# Supplementary Note: Antibody Mutations at the Surface of a YgdI/YgdR Family Lipoprotein

The antibody covers a mixed patch of strand and loop residues on its target, a YgdI/YgdR family lipoprotein from Verrucomicrobiaceae. Serines and a histidine lie on one part of this patch. Elsewhere it offers greasy phenylalanine, methionine and leucine side chains, along with charged lysine, arginine, glutamate and aspartate. The structures and binding effects described here are plausible, but all are computed and none is measured.

Target sequence: MIQRFCFALAALAMLACTSCSSSHYKITLRDGREFMTASKPEYNSKTGYYKFRALNDKDALIRSDEILMMNEL

Starting antibody, heavy-chain and light-chain variable domains: VH: EVQLQESGPSLVKPSQTLSLTCSVTGDSITSGLWSWIRKFPGNKLEYMGYILGLGGTNYHPSLKSRISITRDTSKNQYYLQLNSVTTEDTATYYCARAIKNYWGQGTSVTVSS VL: DIVLTQSPATLSVTPGDSVSLSCRASQSISSVLHWYQQKSHESPRLLIKYASTLQSGIPSRFSGSGSGTDFTLSINSVETEDFGMYFCQQIRSIPFTFGGGTKLEIK

This is the structural model for those sequences.
């Protein structure tokens, strides 16, 4: 039941995904640092890291437990 | 309805500092990315830089030695300072919220002796 | 810096014509490109975000396509209100840059 809801919500979000096209996020770290991404951060469950393209045109990795919040810009 | 409004002098002498204010209503400047952009005579646009809600900045490399973008969250304003201006800095200056694309009306600045 | 080259510089058309405006990036910017319209004495108005997503409130005669280095803004059946300047902008890499613009004018 709950898993079907999660799949349905994910599918519905993709179907309505005109607002999901943003590539820019603000990441706020627990130490107070703040920066912007050029791609949507993607979580890798095998490593525990978020991967994204930074604004310096290089890929970056941040461990999920260092992140306070991520906000779509 | 987010609104941005530029204010400041329309005439600045060479070698002086250009100072502009962007007043923001309808949302807090602590959320989002707040930009300065200018349009030169001849319709060429330049992205000058931005400030994030907690104060992080990024500047165009050609301006980095003389640009400063700051903010005052209690007034919901952010600012441009451009030092040592020349006639080549004559332009219409815009403040803008990037990504979500809200722009001020623009303010014309002439650098002339 | 990523250079965006827009062509043509000027495009003269009659209302009702369909047109395409080109923006070419000096290196891949994926699809991280916006299109703007600017009419005389107005601020830029976002038309297309992320190469192909039509901004809310923009007429459907506007569309965008492309990825990587080559991008196109298309206007199907130009209206008299569409005349003005058109700019592309990349927001993939700092410094963010604009194209030189295309002027769409009445023939």
């Amino acid at each position: 039941m709950i898993q079907r809801f999660c799949f349905a919500l994910a599918a519905l979000a993709m179907l309505a995904c005109t607002s999901c096209s943003s590539s820019h996020y603000k990441i706020t770290l627990r130490d107070g640092r703040e920066f912007m991404t050029a791609s949507k951060p993607e979580y890798n469950s095998k490593t525990g890291y978020y991967k994204f393209r930074a604004l310096n045109d290089k890929d970056a990795l941040i461990r999920s437990d260092e992140i306070l919040m991520m906000n779509e810009l | 309805e987010v609104q941005l409004q530029e204010s400041g002098p329309s005439l600045v002498k060479p070698s002086q500092t250009l100072s502009l204010t962007c007043s923001v209503t309808g949302d807090s400047i602590t959320s989002g990315l707040w930009s300065w952009i200018r349009k030169f005579p001849g319709n060429k646009l330049e992205y000058m830089g931005y400030i994030l809600g907690l104060g992080g900045t990024n500047y165009h490399p050609s301006l980095k030695s003389r640009i400063s973008i700051t903010r005052d969250t209690s007034k919901n304003q952010y600012y441009l300072q451009l030092n040592s201006v020349t006639t080549e800095d004559t332009a219409t200056y815009y403040c803008a919220r990037a990504i979500k694309n809200y722009w001020g009306q623009g303010t014309s600045v002439t650098v002339s002796s | 810096d990523i250079v965006l080259t827009q062509s043509p510089a000027t495009l003269s058309v009659t209302p009702g014509d369909s047109v395409s405006l080109s923006c070419r990036a000096s290196q891949s910017i994926s699809s991280v490109l916006h299109w703007y319209q600017q009419k005389s004495h107005e601020s830029p108005r976002l038309l297309i975000k992320y190469a192909s997503t039509l901004q809310s409130g923009i007429p459907s005669r506007f569309s965008g396509s492309g990825s990587g280095t080559d991008f196109t803004l298309s206007i199907n059946s130009v209206e008299t209100e569409d005349f003005g300047m058109y700019f592309c902008q990349q927001i993939r890499s700092i410094p963010f840059t604009f194209g030189g613009g295309t002027k769409l004018e009445i023939k």

Residues are numbered sequentially along each chain. In the starting model, heavy-chain Leu33, Leu52 and Leu54 cover target Met36, Glu34 and Phe35, while heavy-chain Ile99 rests against target His24 and Leu73. Light-chain Tyr50 reaches the serines, and light-chain Arg92 forms a salt bridge with target Asp57. Each trial mutates the working design, meaning the best-scoring design up to that point.

## 1. Heavy-chain Gly56Ser and light-chain Tyr50Ile

Light-chain Tyr50, in CDR-L2, hydrogen-bonds through its side chain to target Ser22 and His24 and to the backbone of Ser23, and lies against all three. Heavy-chain Gly56, in CDR-H2, makes only slight contact with target Glu34. The double mutant is predicted to weaken binding greatly, and the working design stays unchanged. The model finds no reliable placement for it. One likely factor is that isoleucine cannot replace tyrosine's side-chain hydrogen bonds, though the serine is not excluded as a cause.

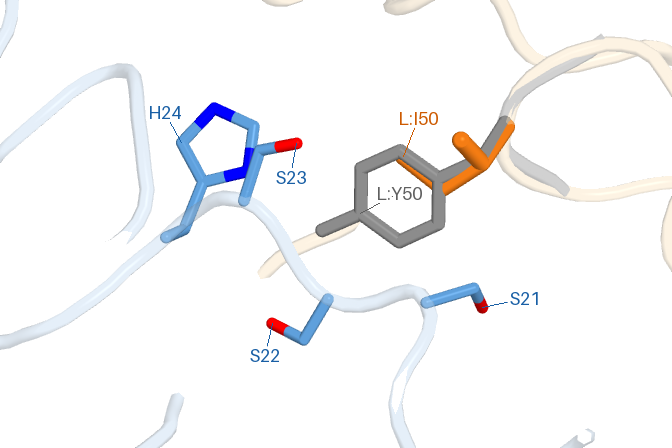
Light-chain Tyr50Ile laid onto the earlier design's pose, with the old side chain in gray, the new one in orange and target Ser21, Ser22, Ser23 and His24 in blue. The close-ups each come from a single predicted structure, whose polar contacts are dashed; the text counts only contacts that most of the models share.

## 2. Heavy-chain Ile99Leu and light-chain Ile91Met

Heavy-chain Ile99, in CDR-H3, contacts target His24 and Leu73. Light-chain Ile91, in CDR-L3, contacts His24 and gives it a backbone hydrogen bond. The pair scores clearly above the working design and replaces it. Leu99 keeps both contacts, and Met91 keeps the backbone hydrogen bond. Nearby, heavy-chain Tyr50 now meets target Met36 and heavy-chain Leu52 meets Lys26, but heavy-chain Lys100 loses Leu73 and light-chain Tyr50 exchanges its Ser22 bond for one to the His24 backbone. These mixed changes do not explain the gain, nor do they show which mutation matters.

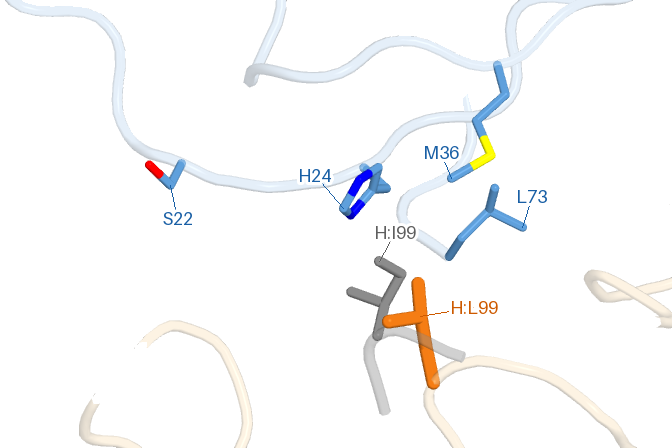
Heavy-chain Ile99Leu near target Ser22, His24, Met36 and Leu73.

## 3. Heavy-chain Gly32Tyr and light-chain Phe96Leu

Heavy-chain Gly32, in CDR-H1, lies at the margin of target Leu73. Light-chain Phe96, in CDR-L3, sets its aromatic ring against target Met36 and Leu55. Together the mutations bring a large predicted loss, so they are not carried forward. No dependable pose emerges. Tyrosine is far bulkier than glycine, and leucine lacks the aromatic ring; either change could contribute.

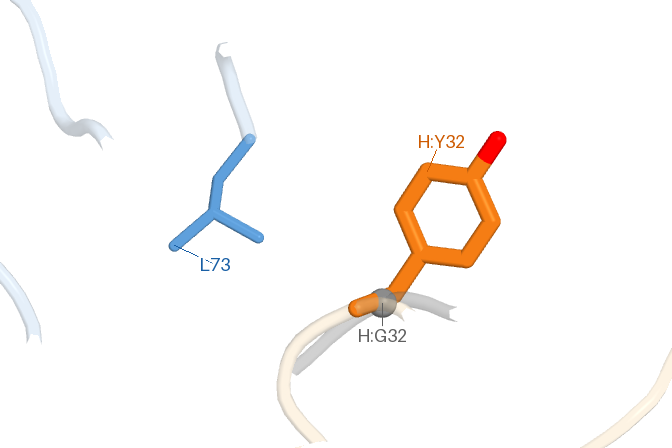
Heavy-chain Gly32Tyr laid onto the earlier design's pose, near target Leu73.

## 4. Light-chain Gln27Arg

Light-chain Gln27, in CDR-L1, hydrogen-bonds to target Asp57. Its replacement by arginine is predicted to be advantageous, by a plain margin, and Arg27 enters the working design. The new side chain forms a salt bridge with Asp57. Opposite charges probably suit this acidic spot better than a neutral amide does.

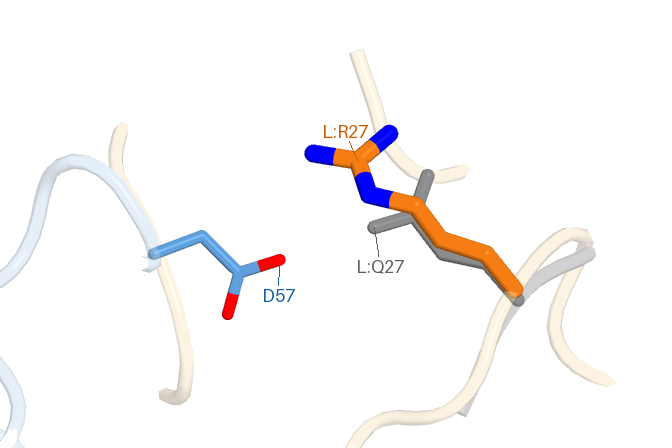
Light-chain Gln27Arg beside target Asp57.

## 5. Heavy-chain Leu54Arg and Gly56Ser with light-chain Ile94Leu

Heavy-chain Leu54 lies against target Glu34 and hydrogen-bonds to it through its backbone, as does Gly56. Light-chain Ile94 contacts target Leu55 and shares a backbone-to-backbone hydrogen bond with it. By the model, this triple mutant is much less likely to bind than the working design, which stands. It has no trustworthy pose, so the loss cannot be assigned to any one mutation.

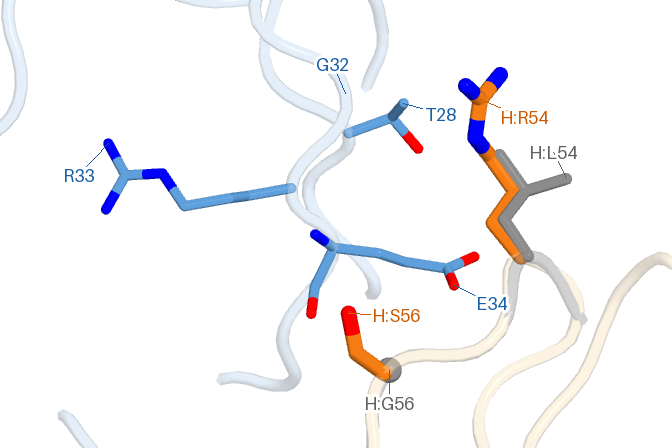
Heavy-chain Leu54Arg and Gly56Ser laid onto the earlier design's pose, near target Thr28, Gly32, Arg33 and Glu34.

## 6. Heavy-chain Leu54Arg

This trial tests the arginine alone, in place of the leucine that contacts Glu34 and holds it by a backbone hydrogen bond. The mutation is predicted to weaken binding, and the working design is kept. Arg54 does form a salt bridge with Glu34, but the backbone hydrogen bond is gone and the antibody sits differently. The added charge pairing probably does not repay those changes.

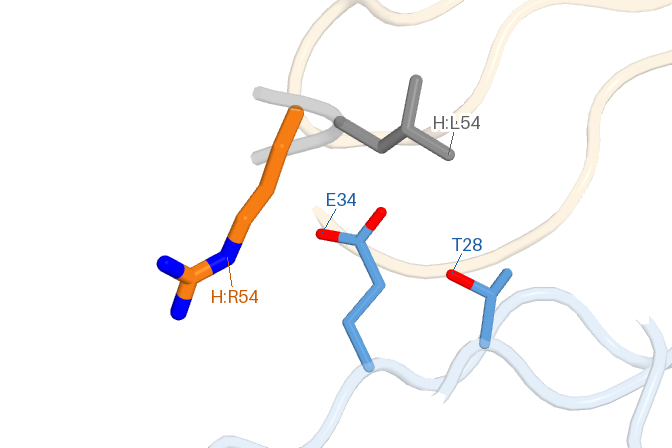
Heavy-chain Leu54Arg near target Thr28 and Glu34.

## 7. Heavy-chain Gly56Asp

Gly56 offers target Glu34 a backbone hydrogen bond and has no side chain of its own. Aspartate here scores below the working design, which does not change. The Asp56 side chain bonds to the Glu34 backbone, yet its negative charge lies close to that of Glu34, and neighboring Gly55 loses its own backbone bond to the same residue. Repulsion between like charges is a reasonable explanation.

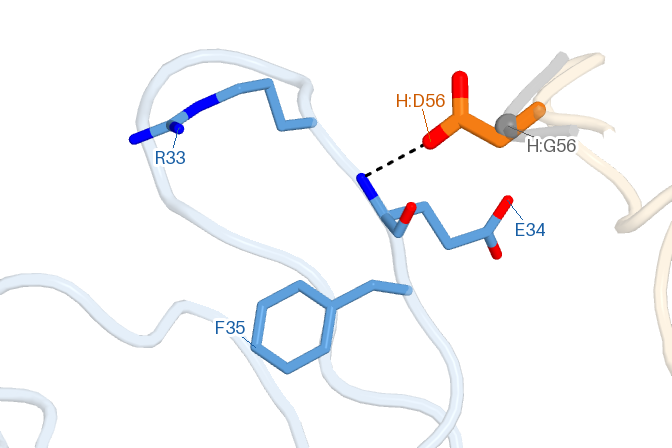
Heavy-chain Gly56Asp near target Arg33, Glu34 and Phe35.

## 8. Heavy-chain Leu54Arg and light-chain Ile94Leu

Leu54 again starts from its contact and backbone bond with target Glu34, and Ile94 from its paired backbone bond and contact with Leu55. A large predicted loss follows, and neither mutation is kept. The pose shifts: Arg54 touches Glu34 without a salt bridge, and Leu94 has no lasting contact. Heavy-chain Tyr50 also leaves Leu55, and Gly56 drops its bond to Glu34. The isolated arginine was unfavorable too, but the share due to Leu94 remains unknown.

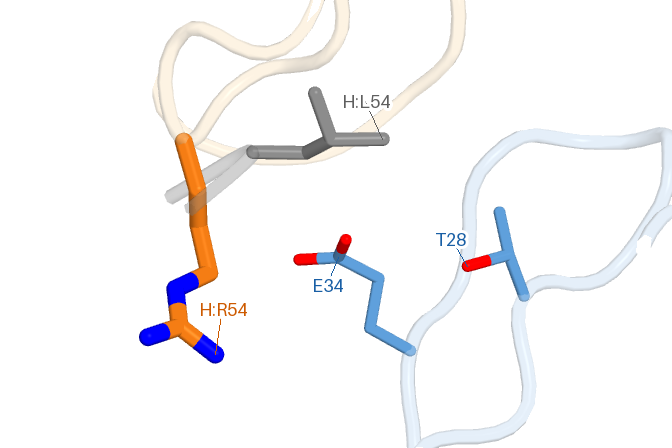
Heavy-chain Leu54Arg, from the pair with light-chain Ile94Leu, near target Thr28 and Glu34.

## 9. Heavy-chain Leu54Lys

Lysine now replaces the same leucine, again opposite target Glu34. The model predicts this to be strongly damaging, and Leu54 remains. Lys54 still lies against Glu34, but no salt bridge appears, and the backbone hydrogen bonds from positions 54, 55 and 56 are all lost as the pose shifts. Positive charge alone evidently does not make up for them in the model.

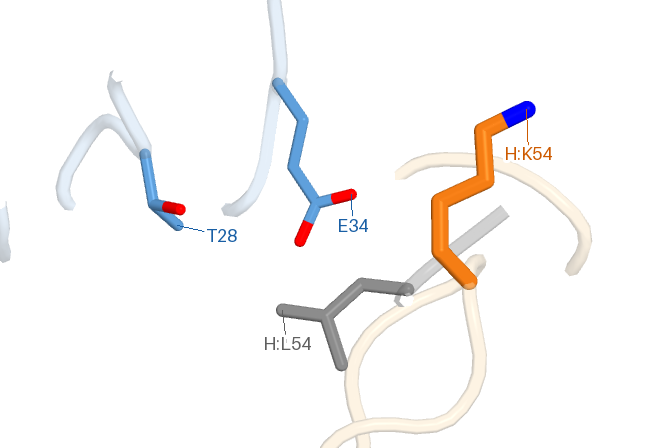
Heavy-chain Leu54Lys near target Thr28 and Glu34.

## 10. Heavy-chain Leu54Arg with light-chain Arg27Gln and Ile94Leu

Besides the changes at Leu54 and Ile94, this trial returns light-chain Arg27, the salt-bridge partner of target Asp57, to glutamine. The combination scores far below the working design and is set aside. Arg54 gains a salt bridge with Glu34, but Gln27 and Leu94 hold nothing steadily, and the pose differs. Loss of the charge pair at Asp57 probably contributes, although three mutations act together.

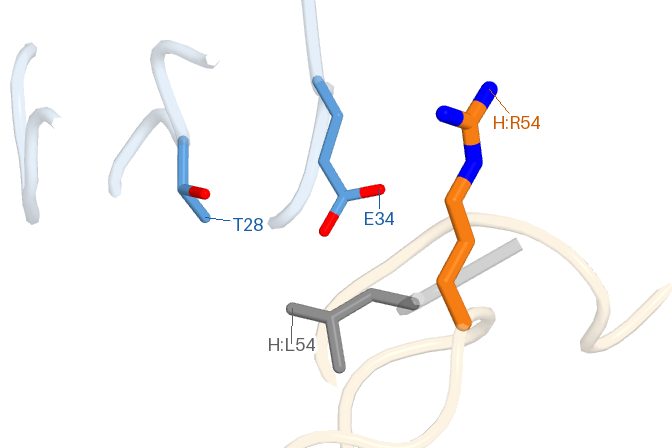
Heavy-chain Leu54Arg, from the triple mutant, near target Thr28 and Glu34.

## 11. Heavy-chain Leu52Asn

Heavy-chain Leu52, in CDR-H2, covers target Lys26, Glu34 and Phe35. Asparagine in its place is predicted to weaken binding severely, so the leucine stays. The model no longer places the antibody with any confidence. Asparagine is smaller and polar, and probably a poor substitute for a greasy side chain facing Phe35.

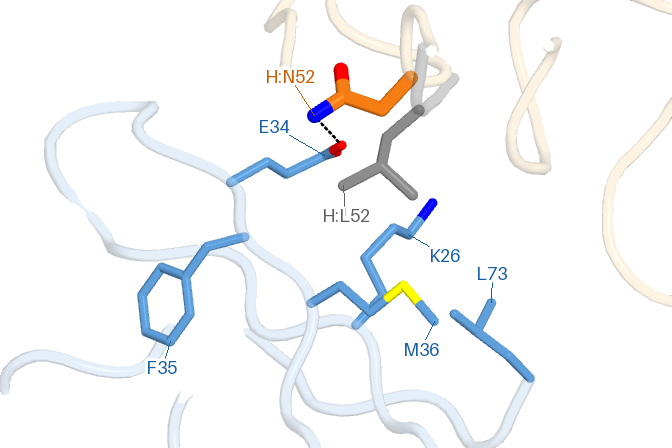
Heavy-chain Leu52Asn near target Lys26, Glu34, Phe35, Met36 and Leu73.

## 12. Light-chain Arg92Leu and Ser93Gly

Light-chain Arg92 forms a salt bridge with target Asp57 while lying against Arg53, whose like charge is close by. Ser93 grazes Leu55 and Asp57. The double mutant is less likely to bind, by the model, and the working design holds. Leu92 makes only marginal contact with target Arg30, and Gly93 has no stable contact. Light-chain Arg27 also loses Asp57, and Ile94 its backbone pairing with Leu55. Leucine carries no charge to answer Asp57, which may explain part of the loss.

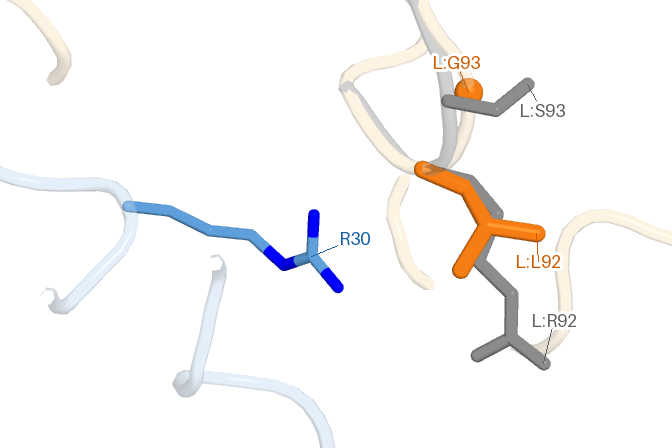
Light-chain Arg92Leu and Ser93Gly, with the old binder laid onto the new pose, near target Arg30.

## 13. Heavy-chain Gly55Leu with light-chain Ser30Thr and Arg92Gly

Gly55 gives target Glu34 a backbone hydrogen bond, Ser30 brushes Ser22, and Arg92 pairs with Asp57. A steep predicted loss leaves the working design as it was. With no convincing pose, the causes cannot be separated. Glycine at position 92 does, however, remove the charge that faces Asp57.

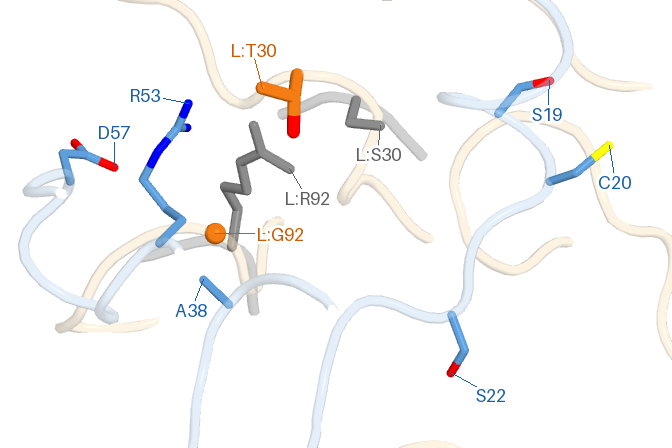
Light-chain Arg92Gly and Ser30Thr near target Ser19, Cys20, Ser22, Ala38, Arg53 and Asp57.

## 14. Light-chain Arg27Gln and Met91Asp

Arg27 holds target Asp57 by a salt bridge, and Met91 gives His24 a backbone hydrogen bond. This pair is predicted to be highly damaging, and both original residues are retained. Gln27 makes no steady contact, while Asp91 turns to target Arg30. Contacts from heavy-chain Tyr50, Leu52 and Gly55 disappear as well. Losing the charge pair at Asp57 is again a likely contributor, not a proven one.

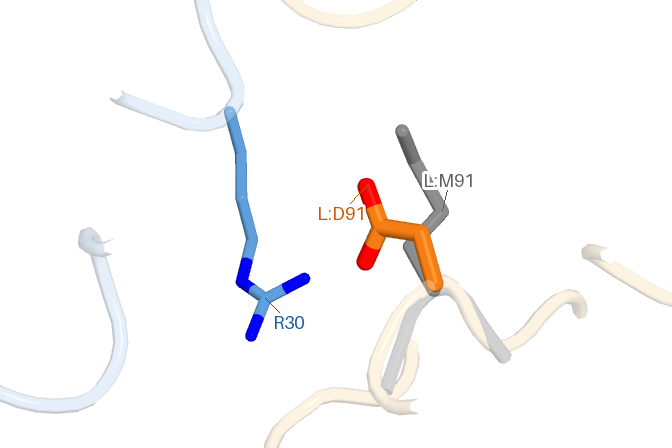
Light-chain Met91Asp, with the old binder laid onto the new pose, near target Arg30.

## 15. Heavy-chain Tyr50Ser with light-chain His34Asn and Ile94Leu

Heavy-chain Tyr50 lies against target Met36 and Leu55, light-chain His34 just reaches His24, and Ile94 contacts Leu55 and pairs with its backbone. The triple mutant is predicted to strengthen binding, by a plain margin, and becomes the working design. Ser50 and Asn34 have no steady target contact, whereas Leu94 preserves everything Ile94 did. Heavy-chain Leu52 gains target Leu73. Overall, the contacts do not account for the improvement.

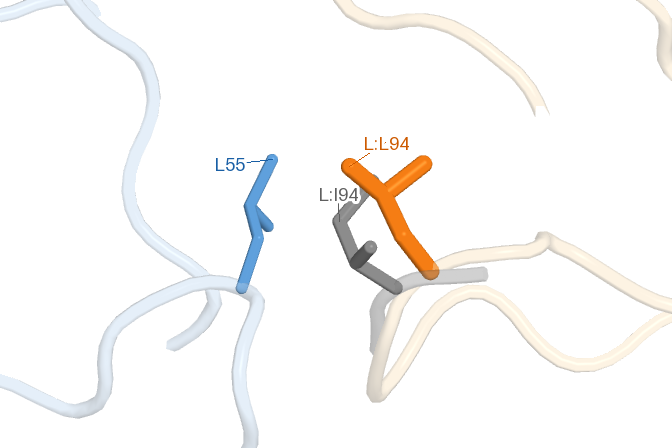
Light-chain Ile94Leu beside target Leu55.

## 16. Heavy-chain Leu54Arg

The arginine is tried alone once more, now in the updated working design, where Leu54 still contacts target Glu34 and bonds to it through its backbone. The change is predicted to be tolerated, scoring about level, and is not carried forward. Arg54 keeps the backbone bond and adds contact with target Thr28. Keeping that bond may be why arginine costs less here than before.

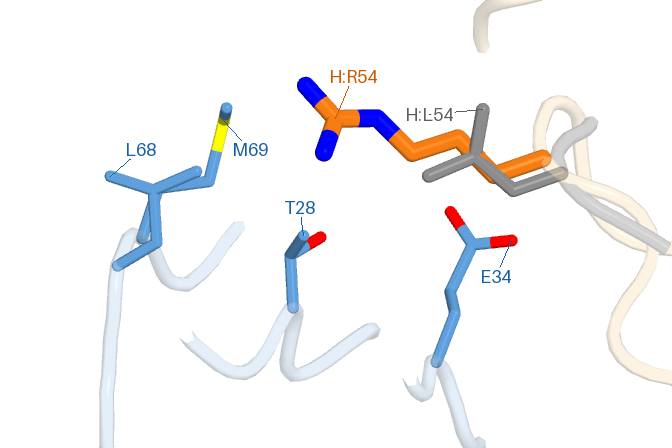
Heavy-chain Leu54Arg near target Thr28, Glu34, Leu68 and Met69.

## 17. Heavy-chain Gly32Met with light-chain Ser52Asn and Ser93Asn

Gly32 skirts target Leu73, Ser52 skirts Thr18, and Ser93 lies against Asp57. Together the mutations score far below the working design, which remains in place. Yet Met32 now covers Leu73, Asn93 hydrogen-bonds to Asp57, and light-chain Arg92 reaches the Ala54 backbone. Against these, heavy-chain Leu52 loses Leu73 and Asn52 contacts nothing steadily. The contacts do not explain so large a drop.

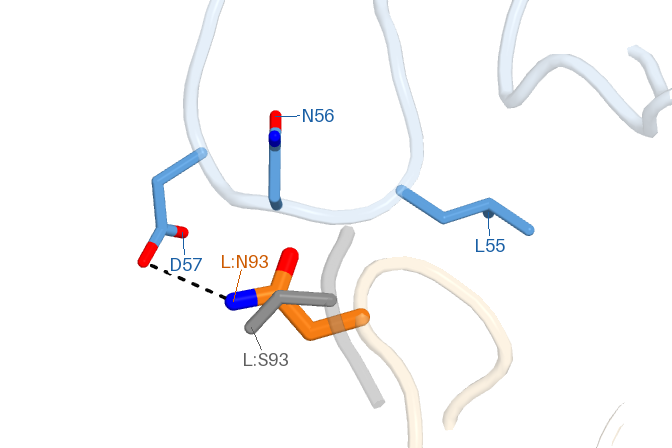
Light-chain Ser93Asn near target Leu55, Asn56 and Asp57.

## 18. Heavy-chain Gly53Asn and light-chain Tyr50Phe

Gly53 sits at the edge of target Glu34. Light-chain Tyr50 hydrogen-bonds to Ser22, His24 and the backbones of Ser23 and His24. The model gives this pair a large predicted loss, and neither mutation is adopted. No credible pose results. Phenylalanine keeps the ring but lacks the hydroxyl, so it cannot make those hydrogen bonds; asparagine at position 53 may also contribute.

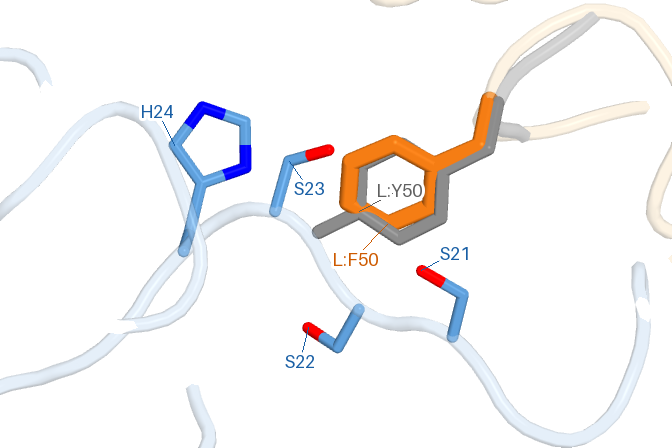
Light-chain Tyr50Phe laid onto the earlier design's pose, near target Ser21, Ser22, Ser23 and His24.

## The best design

The best design is the one from trial 15. It combines heavy-chain Tyr50Ser and Ile99Leu with light-chain Gln27Arg, His34Asn, Ile91Met and Ile94Leu, and is predicted to bind far better than the starting antibody.

Final antibody, heavy-chain and light-chain variable domains: VH: EVQLQESGPSLVKPSQTLSLTCSVTGDSITSGLWSWIRKFPGNKLEYMGSILGLGGTNYHPSLKSRISITRDTSKNQYYLQLNSVTTEDTATYYCARALKNYWGQGTSVTVSS VL: DIVLTQSPATLSVTPGDSVSLSCRASRSISSVLNWYQQKSHESPRLLIKYASTLQSGIPSRFSGSGSGTDFTLSINSVETEDFGMYFCQQMRSLPFTFGGGTKLEIK

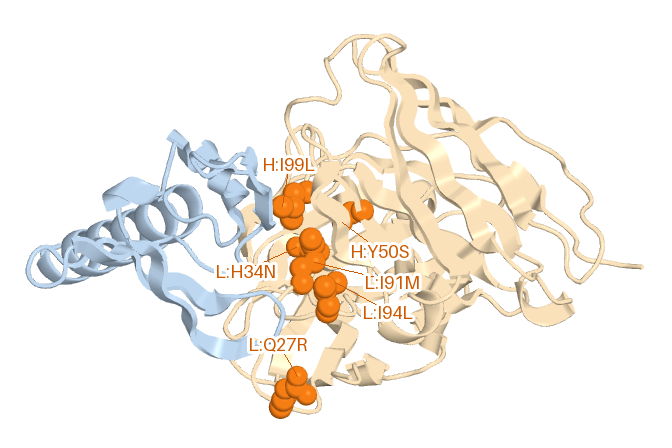
The whole final complex, with the target in pale blue, the binder in pale orange and the side chains that differ from the start as orange spheres.

## What this target wants from a binder

The predictions favor positive charge near target Asp57. Light-chain Arg27 is the clearest case, since it helps on its own; Arg92 also pairs there, though its replacements were tested only in combinations. Facing Phe35, heavy-chain position 52 favors a greasy side chain, and asparagine alone is costly.

Around Glu34, the predictions favor keeping the backbone hydrogen bonds of heavy-chain residues 54 to 56. Leucine at 54 is the safest choice: lysine is strongly unfavorable, and arginine ranges from unfavorable to neutral as the surrounding design changes. Aspartate at 56 is best avoided.

Near the serines and His24, light-chain Tyr50 appears to need both its ring and its hydroxyl, although isoleucine and phenylalanine each failed alongside another mutation. Light-chain Phe96 and a small residue at heavy-chain position 32 also look worth keeping, with the same doubt. Light-chain Leu94 depends on its partners: it appears in poor combinations with Arg54 and in the successful one with heavy-chain Ser50 and light-chain Asn34.